The binder covers a patch of a bacterial mRNA interferase where loops presenting prolines and a phenylalanine meet short stretches of strand and a helix bearing charged side chains. This surface offers both nonpolar packing and polar partners.

Target sequence: MFKRGGIYSVNLAVEGEGAKEPCPCLVVSNNISNEFSPVVTIVPLSFSNMEKIYEFETFLPAPNNGLGKDAKISSHIIITIDKTKVVGERLGFLTKGLMEKVDKSLKFQLGL

The binder is an antibody Fv, starting from: VH: QVQLQESGPGLVKPSQTLSLTCSFSGFSLTTKYLGIGWIRQPSGKGLEWLAYIDSDDLKRYNPSLKSRLTISKDTSKNQVSLKITSVTAADTAVYFCAREIDQLPDYWGQGTLVTVSS VL: DIQMTQSTSSLSASVGDRVTITCRASQRIDEFVAWYQQKPGKAVKLLIYYASKLESGVPSRFSGSGSGTDYTLTISSLQQEDFATYFCQQNYDSPLTFGQGTKLEIK

Folding the sequences together gives this model.
Amino acid sequence: MFKRGGIYSVNLAVEGEGAKEPCPCLVVSNNISNEFSPVVTIVPLSFSNMEKIYEFETFLPAPNNGLGKDAKISSHIIITIDKTKVVGERLGFLTKGLMEKVDKSLKFQLGL
Amino acid sequence: QVQLQESGPGLVKPSQTLSLTCSFSGFSLTTKYLGIGWIRQPSGKGLEWLAYIDSDDLKRYNPSLKSRLTISKDTSKNQVSLKITSVTAADTAVYFCAREIDQLPDYWGQGTLVTVSS
Amino acid sequence: DIQMTQSTSSLSASVGDRVTITCRASQRIDEFVAWYQQKPGKAVKLLIYYASKLESGVPSRFSGSGSGTDYTLTISSLQQEDFATYFCQQNYDSPLTFGQGTKLEIK
């Protein structure tokens, strides 16, 4: 069951590209869609350039993220994927407070 | 090493404003993922979270007390202040400040007792 | 607000015992549970976060488990320094809320 605020491993490889490791991604689609749709909307996590957090990014501290290291959430990269692209079990969750920060970044990116 | 220390007036008269200061070391509120929360414990009772402020000046308050609470920070002094207006005997408690990472209080001060009495 | 309930207010045990303390949330909180140790006159100490992750410097005899609404703290072999009050706390949503506490007393 996909949940908004869950972190999942997603195979983002395009057909014809070489082998790629699955990427951790945050589910941002609403839970009605997450339950009933064949697709889910995600934003990827990044582990580089951690010293600079842009307004369309959210810092995700290590203690609660299920990944064991600090990350940032790239709310400017919004992707809708087939659920079959998700591999393995849920890696972690965001607290409601962190999701509110992600919501601000999404609104900023989308001009809302 | 991370350390936090509360300071307060000890005794406050009813209807006055209670002012508390958290002084901390071993980290700074310039770090984006860190904040300071306030928690209180009346004698023989459980813990009640009051308020939070982070490096981005995002503030959160316990809704049951929100109209009476004001949290602020002085980043250059490594201090966070909490004010509680219109105090009553129900505000008598040990007051703790704590560092919070993503709503997780990981390091706490030893607490300061505040008594509200005539 | 999310209510956290510790049904046992006090518990008597001996050094070497295995002790389990339980906590129930009023809704699903997706494993955002922390456990704290409180001794009189001392700073509160974080033991466990994210239901089962051990805080750095905490002895491995402490462990946490649970999911959904039901969570536990276990001390596998009780030591003399473990006699204290233990609180669960949800950190899923604001306001942060704590269980009432379970006082662990020497038998």
């Amino acid at each position: 069951m996909f949940k908004r605020g869950g972190i999942y491993s997603v195979n983002l490889a395009v057909e014809g590209e070489g082998a790629k490791e699955p990427c951790p991604c945050l589910v941002v689609s609403n839970n009605i869609s997450n339950e009933f749709s064949p697709v889910v909307t995600i934003v990827p996590l990044s582990f580089s350039n951690m010293e600079k957090i842009y307004e369309f990014e959210t810092f995700l501290p290590a203690p609660n993220n299920g990944l064991g290291k600090d990350a940032k959430i790239s709310s400017h990269i919004i992707i809708t994927i087939d659920k079959t692209k998700v591999v393995g079990e849920r890696l972690g969750f965001l607290t409601k407070g962190l999701m509110e920060k992600v919501d601000k970044s999404l609104k900023f990116q989308l001009g809302l | 090493q991370v350390q936090l220390q509360e300071s307060g007036p000890g005794l406050v008269k009813p209807s006055q404003t209670l002012s508390l200061t958290c002084s901390f070391s071993g980290f700074s509120l310039t770090t984006k993922y860190l904040g300071i929360g306030w928690i209180r414990q009346p004698s023989g009772k459980g813990l009640e979270w009051l308020a939070y402020i982070d490096s981005d000046d995002l503030k959160r308050y316990n809704p049951s007390l929100k109209s009476r609470l004001t949290i602020s920070k002085d980043t250059s002094k490594n201090q966070v202040s909490l004010k509680i207006t219109s105090v009553t005997a129900a505000d008598t408690a040990v007051y703790f400040c704590a560092r919070e990472i993503d709503q997780l209080p990981d390091y706490w001060g030893q607490g300061t007792l505040v008594t509200v009495s005539s | 607000d999310i209510q956290m309930t510790q049904s046992t207010s006090s518990l008597s045990a001996s050094v070497g015992d295995r002790v389990t303390i339980t906590c129930r949330a009023s809704q699903r909180i997706d494993e955002f549970v922390a456990w704290y140790q409180q001794k009189p006159g001392k700073a509160v100490k974080l033991l466990i976060y994210y239901a089962s992750k051990l805080e750095s410097g905490v002895p491995s005899r402490f462990s946490g488990s649970g999911s959904g609404t039901d969570y536990t703290l276990t001390i596998s072999s009780l030591q003399q320094e473990d006699f204290a009050t233990y609180f669960c706390q949800q950190n899923y949503d604001s306001p942060l809320t704590f269980g009432q506490g379970t006082k662990l007393e020497i038998k």

Numbering runs sequentially along each chain, not by an antibody scheme. All structures and binding outcomes here are computed, not measured.

At the start, the heavy chain sits mainly over target F59, P61 and P63, and the light chain over target F93 to K96. Each trial is compared with the reference, meaning the best design so far.

## Trial 1: Light-chain D93

What happens when light-chain D93N removes a charge from CDR-L3? Predicted affinity is lower, and the swap is dropped. The aspartate packs against target K96 and forms a salt bridge with it. Asparagine is similar in size but neutral, so the lost charge pairing is a likely cause, although the variant cannot be placed reliably on the target.

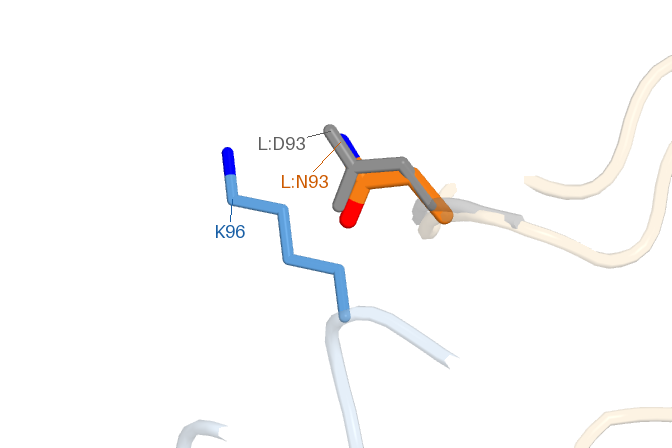
Light-chain D93N near target K96, with the old side chain gray, the new one orange and target residues blue. Here and below, any dashes link polar atoms that lie close in one sampled model; the discussion ignores those that don't recur across predictions.

## Trial 2: Light-chain Y50

How does light-chain Y50L fare in CDR-L2? The calculation disfavors it. The tyrosine hydrogen-bonds to the backbone of target F93, which a leucine side chain cannot do. That may explain the loss, but the new contacts are uncertain.

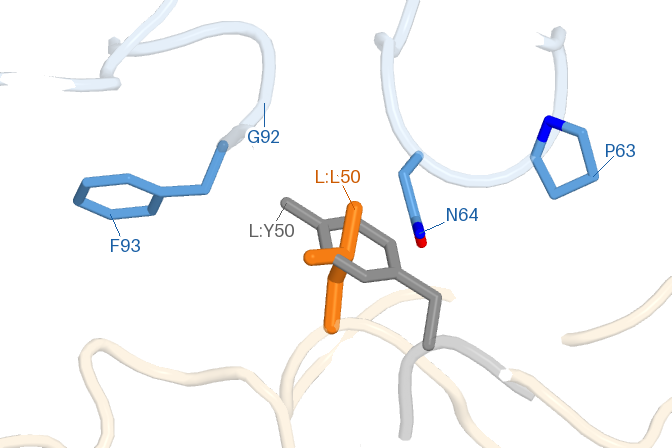
Light-chain Y50L with target P63, N64, G92 and F93.

## Trial 3: Heavy-chain I101 and light-chain Y50

What about two conservative swaps, heavy-chain I101V in CDR-H3 and light-chain Y50F? The modelled interaction gets weaker. The isoleucine rests against target P61 and P63, and valine is one carbon smaller. Phenylalanine keeps the tyrosine ring but lacks the hydroxyl for bonding to target F93. No dependable pose emerges, and either swap could be responsible.

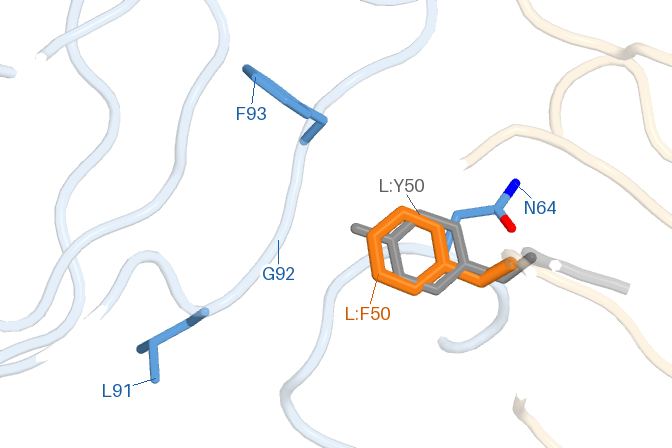
Light-chain Y50F with target N64, L91, G92 and F93.

## Trial 4: Light-chain S94

Does adding a methyl group in CDR-L3, through light-chain S94T, make a difference? It is expected to help, and the variant becomes the reference. Neither serine nor threonine keeps a lasting contact with the target, so the contacts do not explain the gain.

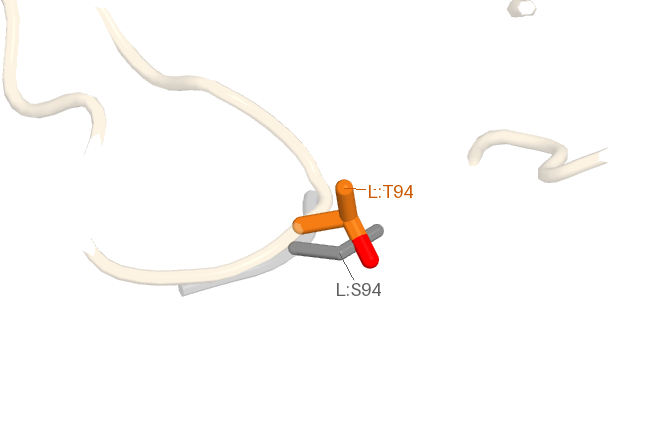
Light-chain S94T, with no target residue close enough to be drawn.

## Trial 5: Heavy-chain D102 and Q103

What do heavy-chain D102L and Q103Y do in CDR-H3? Together they are predicted to destabilize the complex greatly. The aspartate lies against target P61, T95 and L98 and hydrogen-bonds to N64 and T95, while the glutamine only grazes target T95 and G97. Leucine gives up side-chain hydrogen bonding and tyrosine adds bulk. Either might matter, and the variant has no trustworthy pose.

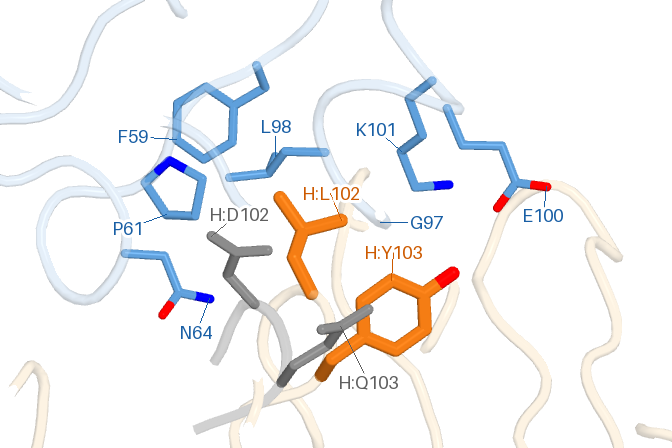
Heavy-chain D102L and Q103Y among target residues including P61, N64, G97 and L98.

## Trial 6: Heavy-chain Q103

And what of the single swap heavy-chain Q103R? Predicted affinity is far lower. The glutamine's faint contact with target T95 and G97 hardly accounts for this. Arginine's placement is unresolved, but a long, positive side chain may be poorly accommodated near target K96. A position that touches little can still restrict what fits.

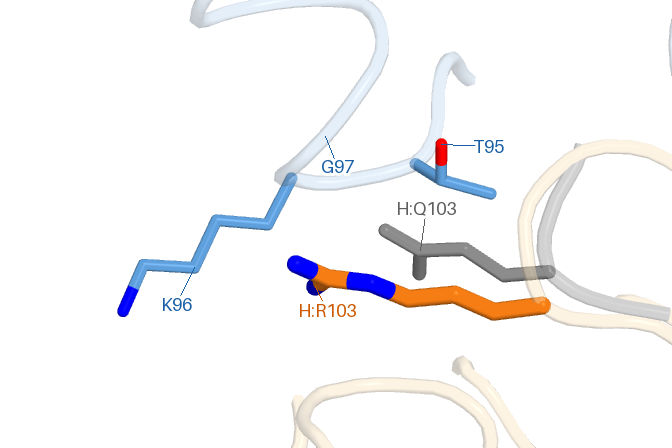
Heavy-chain Q103R with target T95, K96 and G97.

## Trial 7: Light-chain Y50

How does an acid do in CDR-L2, as light-chain Y50D? It is strongly disfavored by the calculation, which finds no convincing pose. Charged aspartate is much shorter than tyrosine and cannot donate a hydrogen bond to the backbone of target F93. Every replacement tried here removes the hydroxyl, and this one may also pay for partly burying a charge.

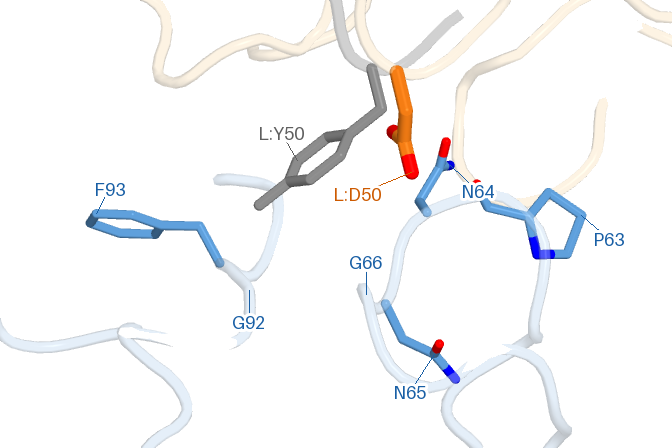
Light-chain Y50D among target residues including P63, N64, G92 and F93.

## Trial 8: Heavy-chain Y33

What follows when heavy-chain Y33Q replaces a ring in CDR-H1? Predicted affinity is about the same, so the reference stays. Tyrosine packs against target F59 and P61. Glutamine keeps the F59 contact, loses P61 and hydrogen-bonds to target K101, while heavy-chain K32 now also touches F59. The new contacts plausibly offset the lost packing.

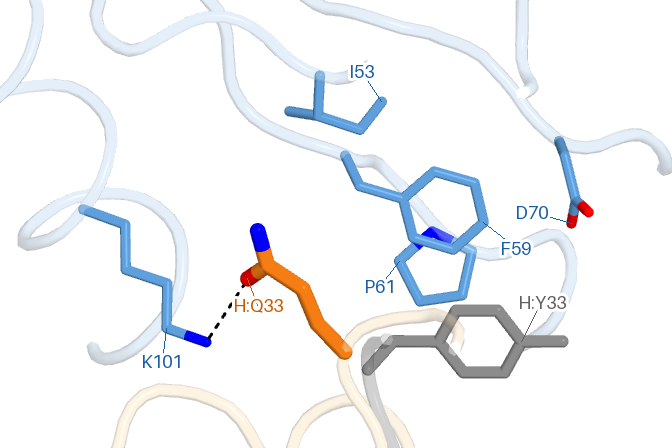
Heavy-chain Y33Q among target residues including F59, P61 and K101.

## Trial 9: Heavy-chain D102 and light-chain D93

What if heavy-chain D102S and light-chain D93N remove two acids at once? The modelled interaction gets much weaker. Asparagine cannot keep the salt bridge to target K96, and serine may be too short to reproduce aspartate's bonds to target N64 and T95. The light-chain swap cost less alone, hinting that both contribute, but that was on an earlier reference and neither variant has a reliable pose.

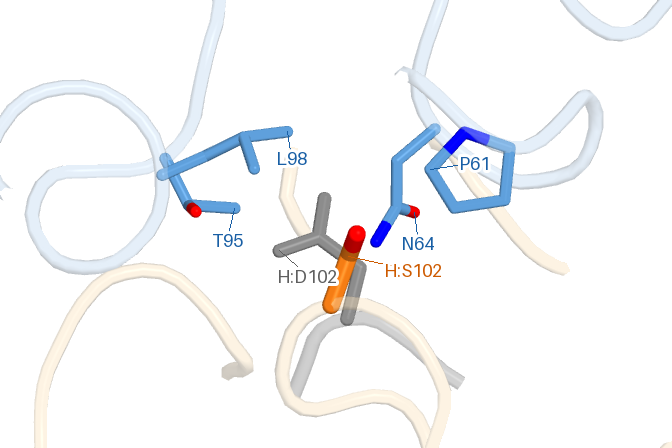
Heavy-chain D102S with target P61, N64, T95 and L98.

## Trial 10: Light-chain Y92

What is the effect of deleting a hydroxyl in CDR-L3 with light-chain Y92F? The swap is expected to hurt. Phenylalanine retains the packing and the backbone-to-backbone hydrogen bond with target K96, but loses tyrosine's contact with target T95. A poorer fit of the ring in these surroundings is one possible reason.

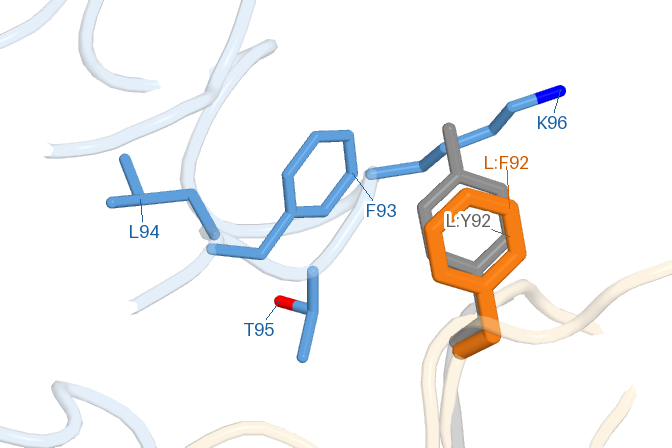
Light-chain Y92F with target F93, L94, T95 and K96.

## Trial 11: Heavy-chain I101 and light-chain Y92

How does the design respond to heavy-chain I101W with light-chain Y92A? Predicted affinity falls sharply. Tryptophan may crowd target P61 and P63, where isoleucine sits, and alanine removes most of the side chain lying along target T95 and K96. The bound arrangement is uncertain, and the two effects cannot be separated.

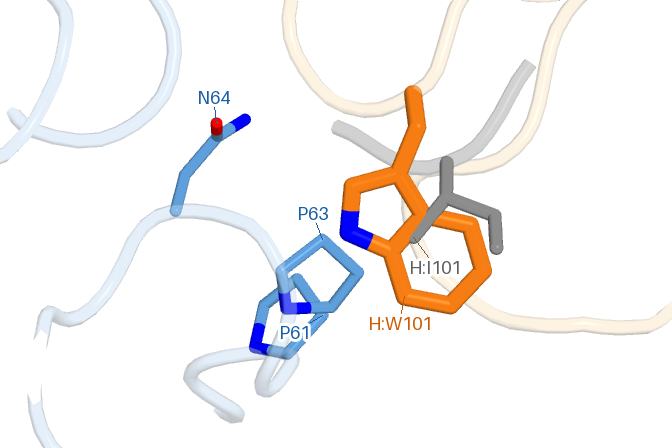
Heavy-chain I101W with target P61, P63 and N64.

## Trial 12: Light-chain D30

Does lengthening an acid in CDR-L1, by light-chain D30E, change anything? The modelled interaction gets much stronger, and the swap joins light-chain S94T in the reference. Beforehand, the aspartate touches target F93 and forms a salt bridge with target K3. Glutamate still touches F93 but pairs with target R90 instead. Since the charge is unchanged, the extra methylene probably lets it reach a better-placed partner.

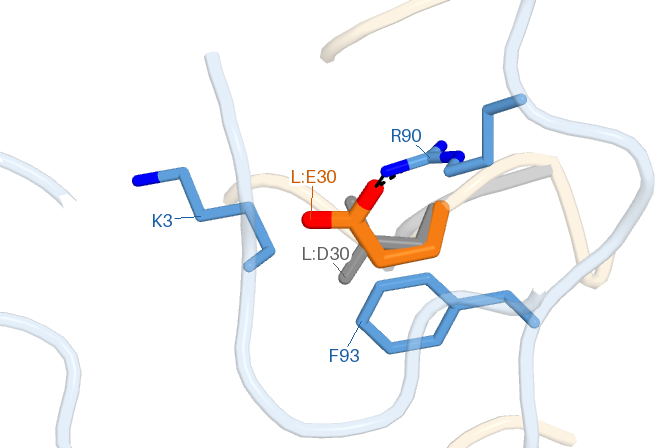
Light-chain D30E with target K3, R90 and F93.

## Trial 13: Light-chain F32 and Y92

What comes of exchanging rings in CDR-L1 and CDR-L3 through light-chain F32L and Y92L? The pair is predicted to stabilize the complex, and both are carried forward. Light-chain L32 keeps contact with target N64 and F93 but gives up L94 and T95. Light-chain L92 also leaves T95, retaining target F93, K96 and the backbone hydrogen bond.

Elsewhere, heavy-chain Q103 settles against target T95, heavy-chain L104 against target P63, and light-chain Y50 against target G92, while heavy-chain D102 loses its backbone hydrogen bond with target N64. Smaller side chains may let the loops seat differently, though neither swap can be credited alone.

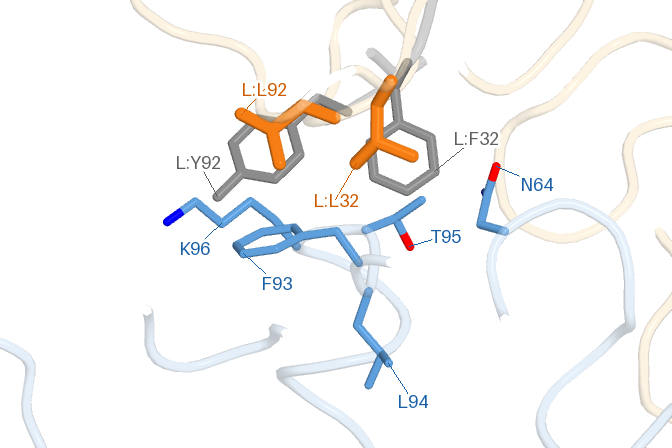
Light-chain F32L and Y92L with target N64, F93, L94, T95 and K96.

## Trial 14: Heavy-chain D54 and L104

Where do heavy-chain D54N in CDR-H2 and L104V in CDR-H3 lead? They are expected to hurt badly. The aspartate only brushes target K101, and the leucine packs against target P63. Neutralizing the acid could weaken longer-range attraction, and valine may fall short of the proline. Without a credible pose or separate swaps, both ideas remain tentative.

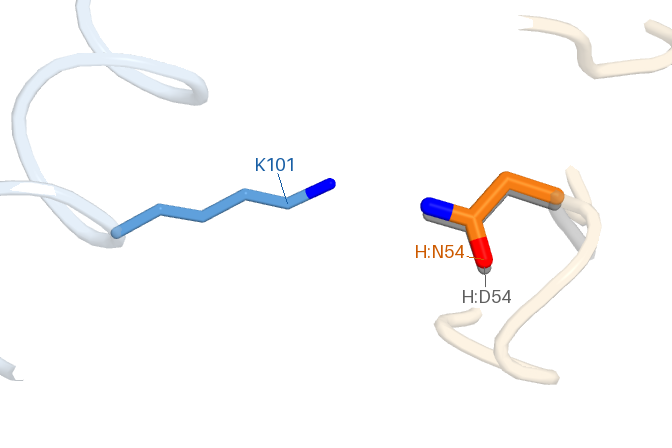
Heavy-chain D54N, laid onto the earlier design's pose, with target K101.

## Trial 15: Heavy-chain D102

How does an aromatic ring fare in CDR-H3, as heavy-chain D102F? The calculation disfavors it heavily. Phenylalanine still touches target P61 and L98 and reaches K101, but loses the packing and hydrogen bond with target T95. Heavy-chain I101 and L104 also leave target P63, and light-chain L32 leaves target N64. A new salt bridge from heavy-chain D56 to target K101 apparently cannot compensate.

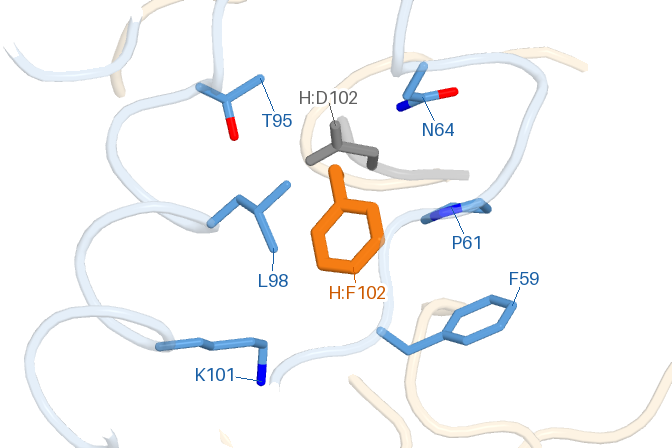
Heavy-chain D102F with target F59, P61, N64, T95, L98 and K101.

## What the predictions favor

The best design comes from trial 13 and carries light-chain D30E, F32L, Y92L and S94T. Its predicted affinity is far higher than that of the start, and its interface is modelled with confidence.

Final sequence: VH: QVQLQESGPGLVKPSQTLSLTCSFSGFSLTTKYLGIGWIRQPSGKGLEWLAYIDSDDLKRYNPSLKSRLTISKDTSKNQVSLKITSVTAADTAVYFCAREIDQLPDYWGQGTLVTVSS VL: DIQMTQSTSSLSASVGDRVTITCRASQRIEELVAWYQQKPGKAVKLLIYYASKLESGVPSRFSGSGSGTDYTLTISSLQQEDFATYFCQQNLDTPLTFGQGTKLEIK

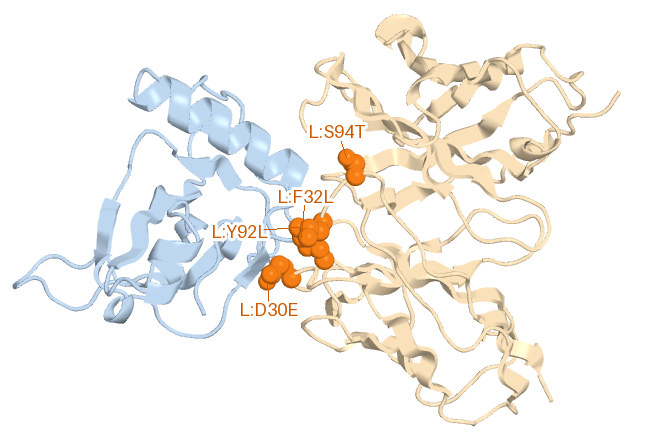
The whole final complex, with the target pale blue, the binder pale orange and side chains that differ from the start as orange spheres.

On the heavy chain, the predictions favor a small acid flanked by aliphatic side chains. D102 hydrogen-bonds to target T95, I101 covers target P61 and P63, and L104 meets P63, although the last two were only changed in paired swaps. Heavy-chain R60, never varied, pairs with target E100, and heavy-chain position 33 accepts tyrosine or glutamine against target F59.

On the light chain, they favor glutamate at position 30, reaching target R90 alongside light-chain E31, and leucines together at 32 and 92 around target F93. Light-chain T94 is preferred for unclear reasons. Light-chain Y50 and D93 look worth keeping, though their polar bonds are absent from the final model, where the former packs against target L91 and G92 and the latter against target K96.

The predictions argue against phenylalanine at heavy-chain 102, arginine at heavy-chain 103, phenylalanine alone at light-chain 92, replacing light-chain Y50 and neutralizing light-chain D93. Overall, they favor well-placed acids and moderately sized nonpolar side chains over added bulk.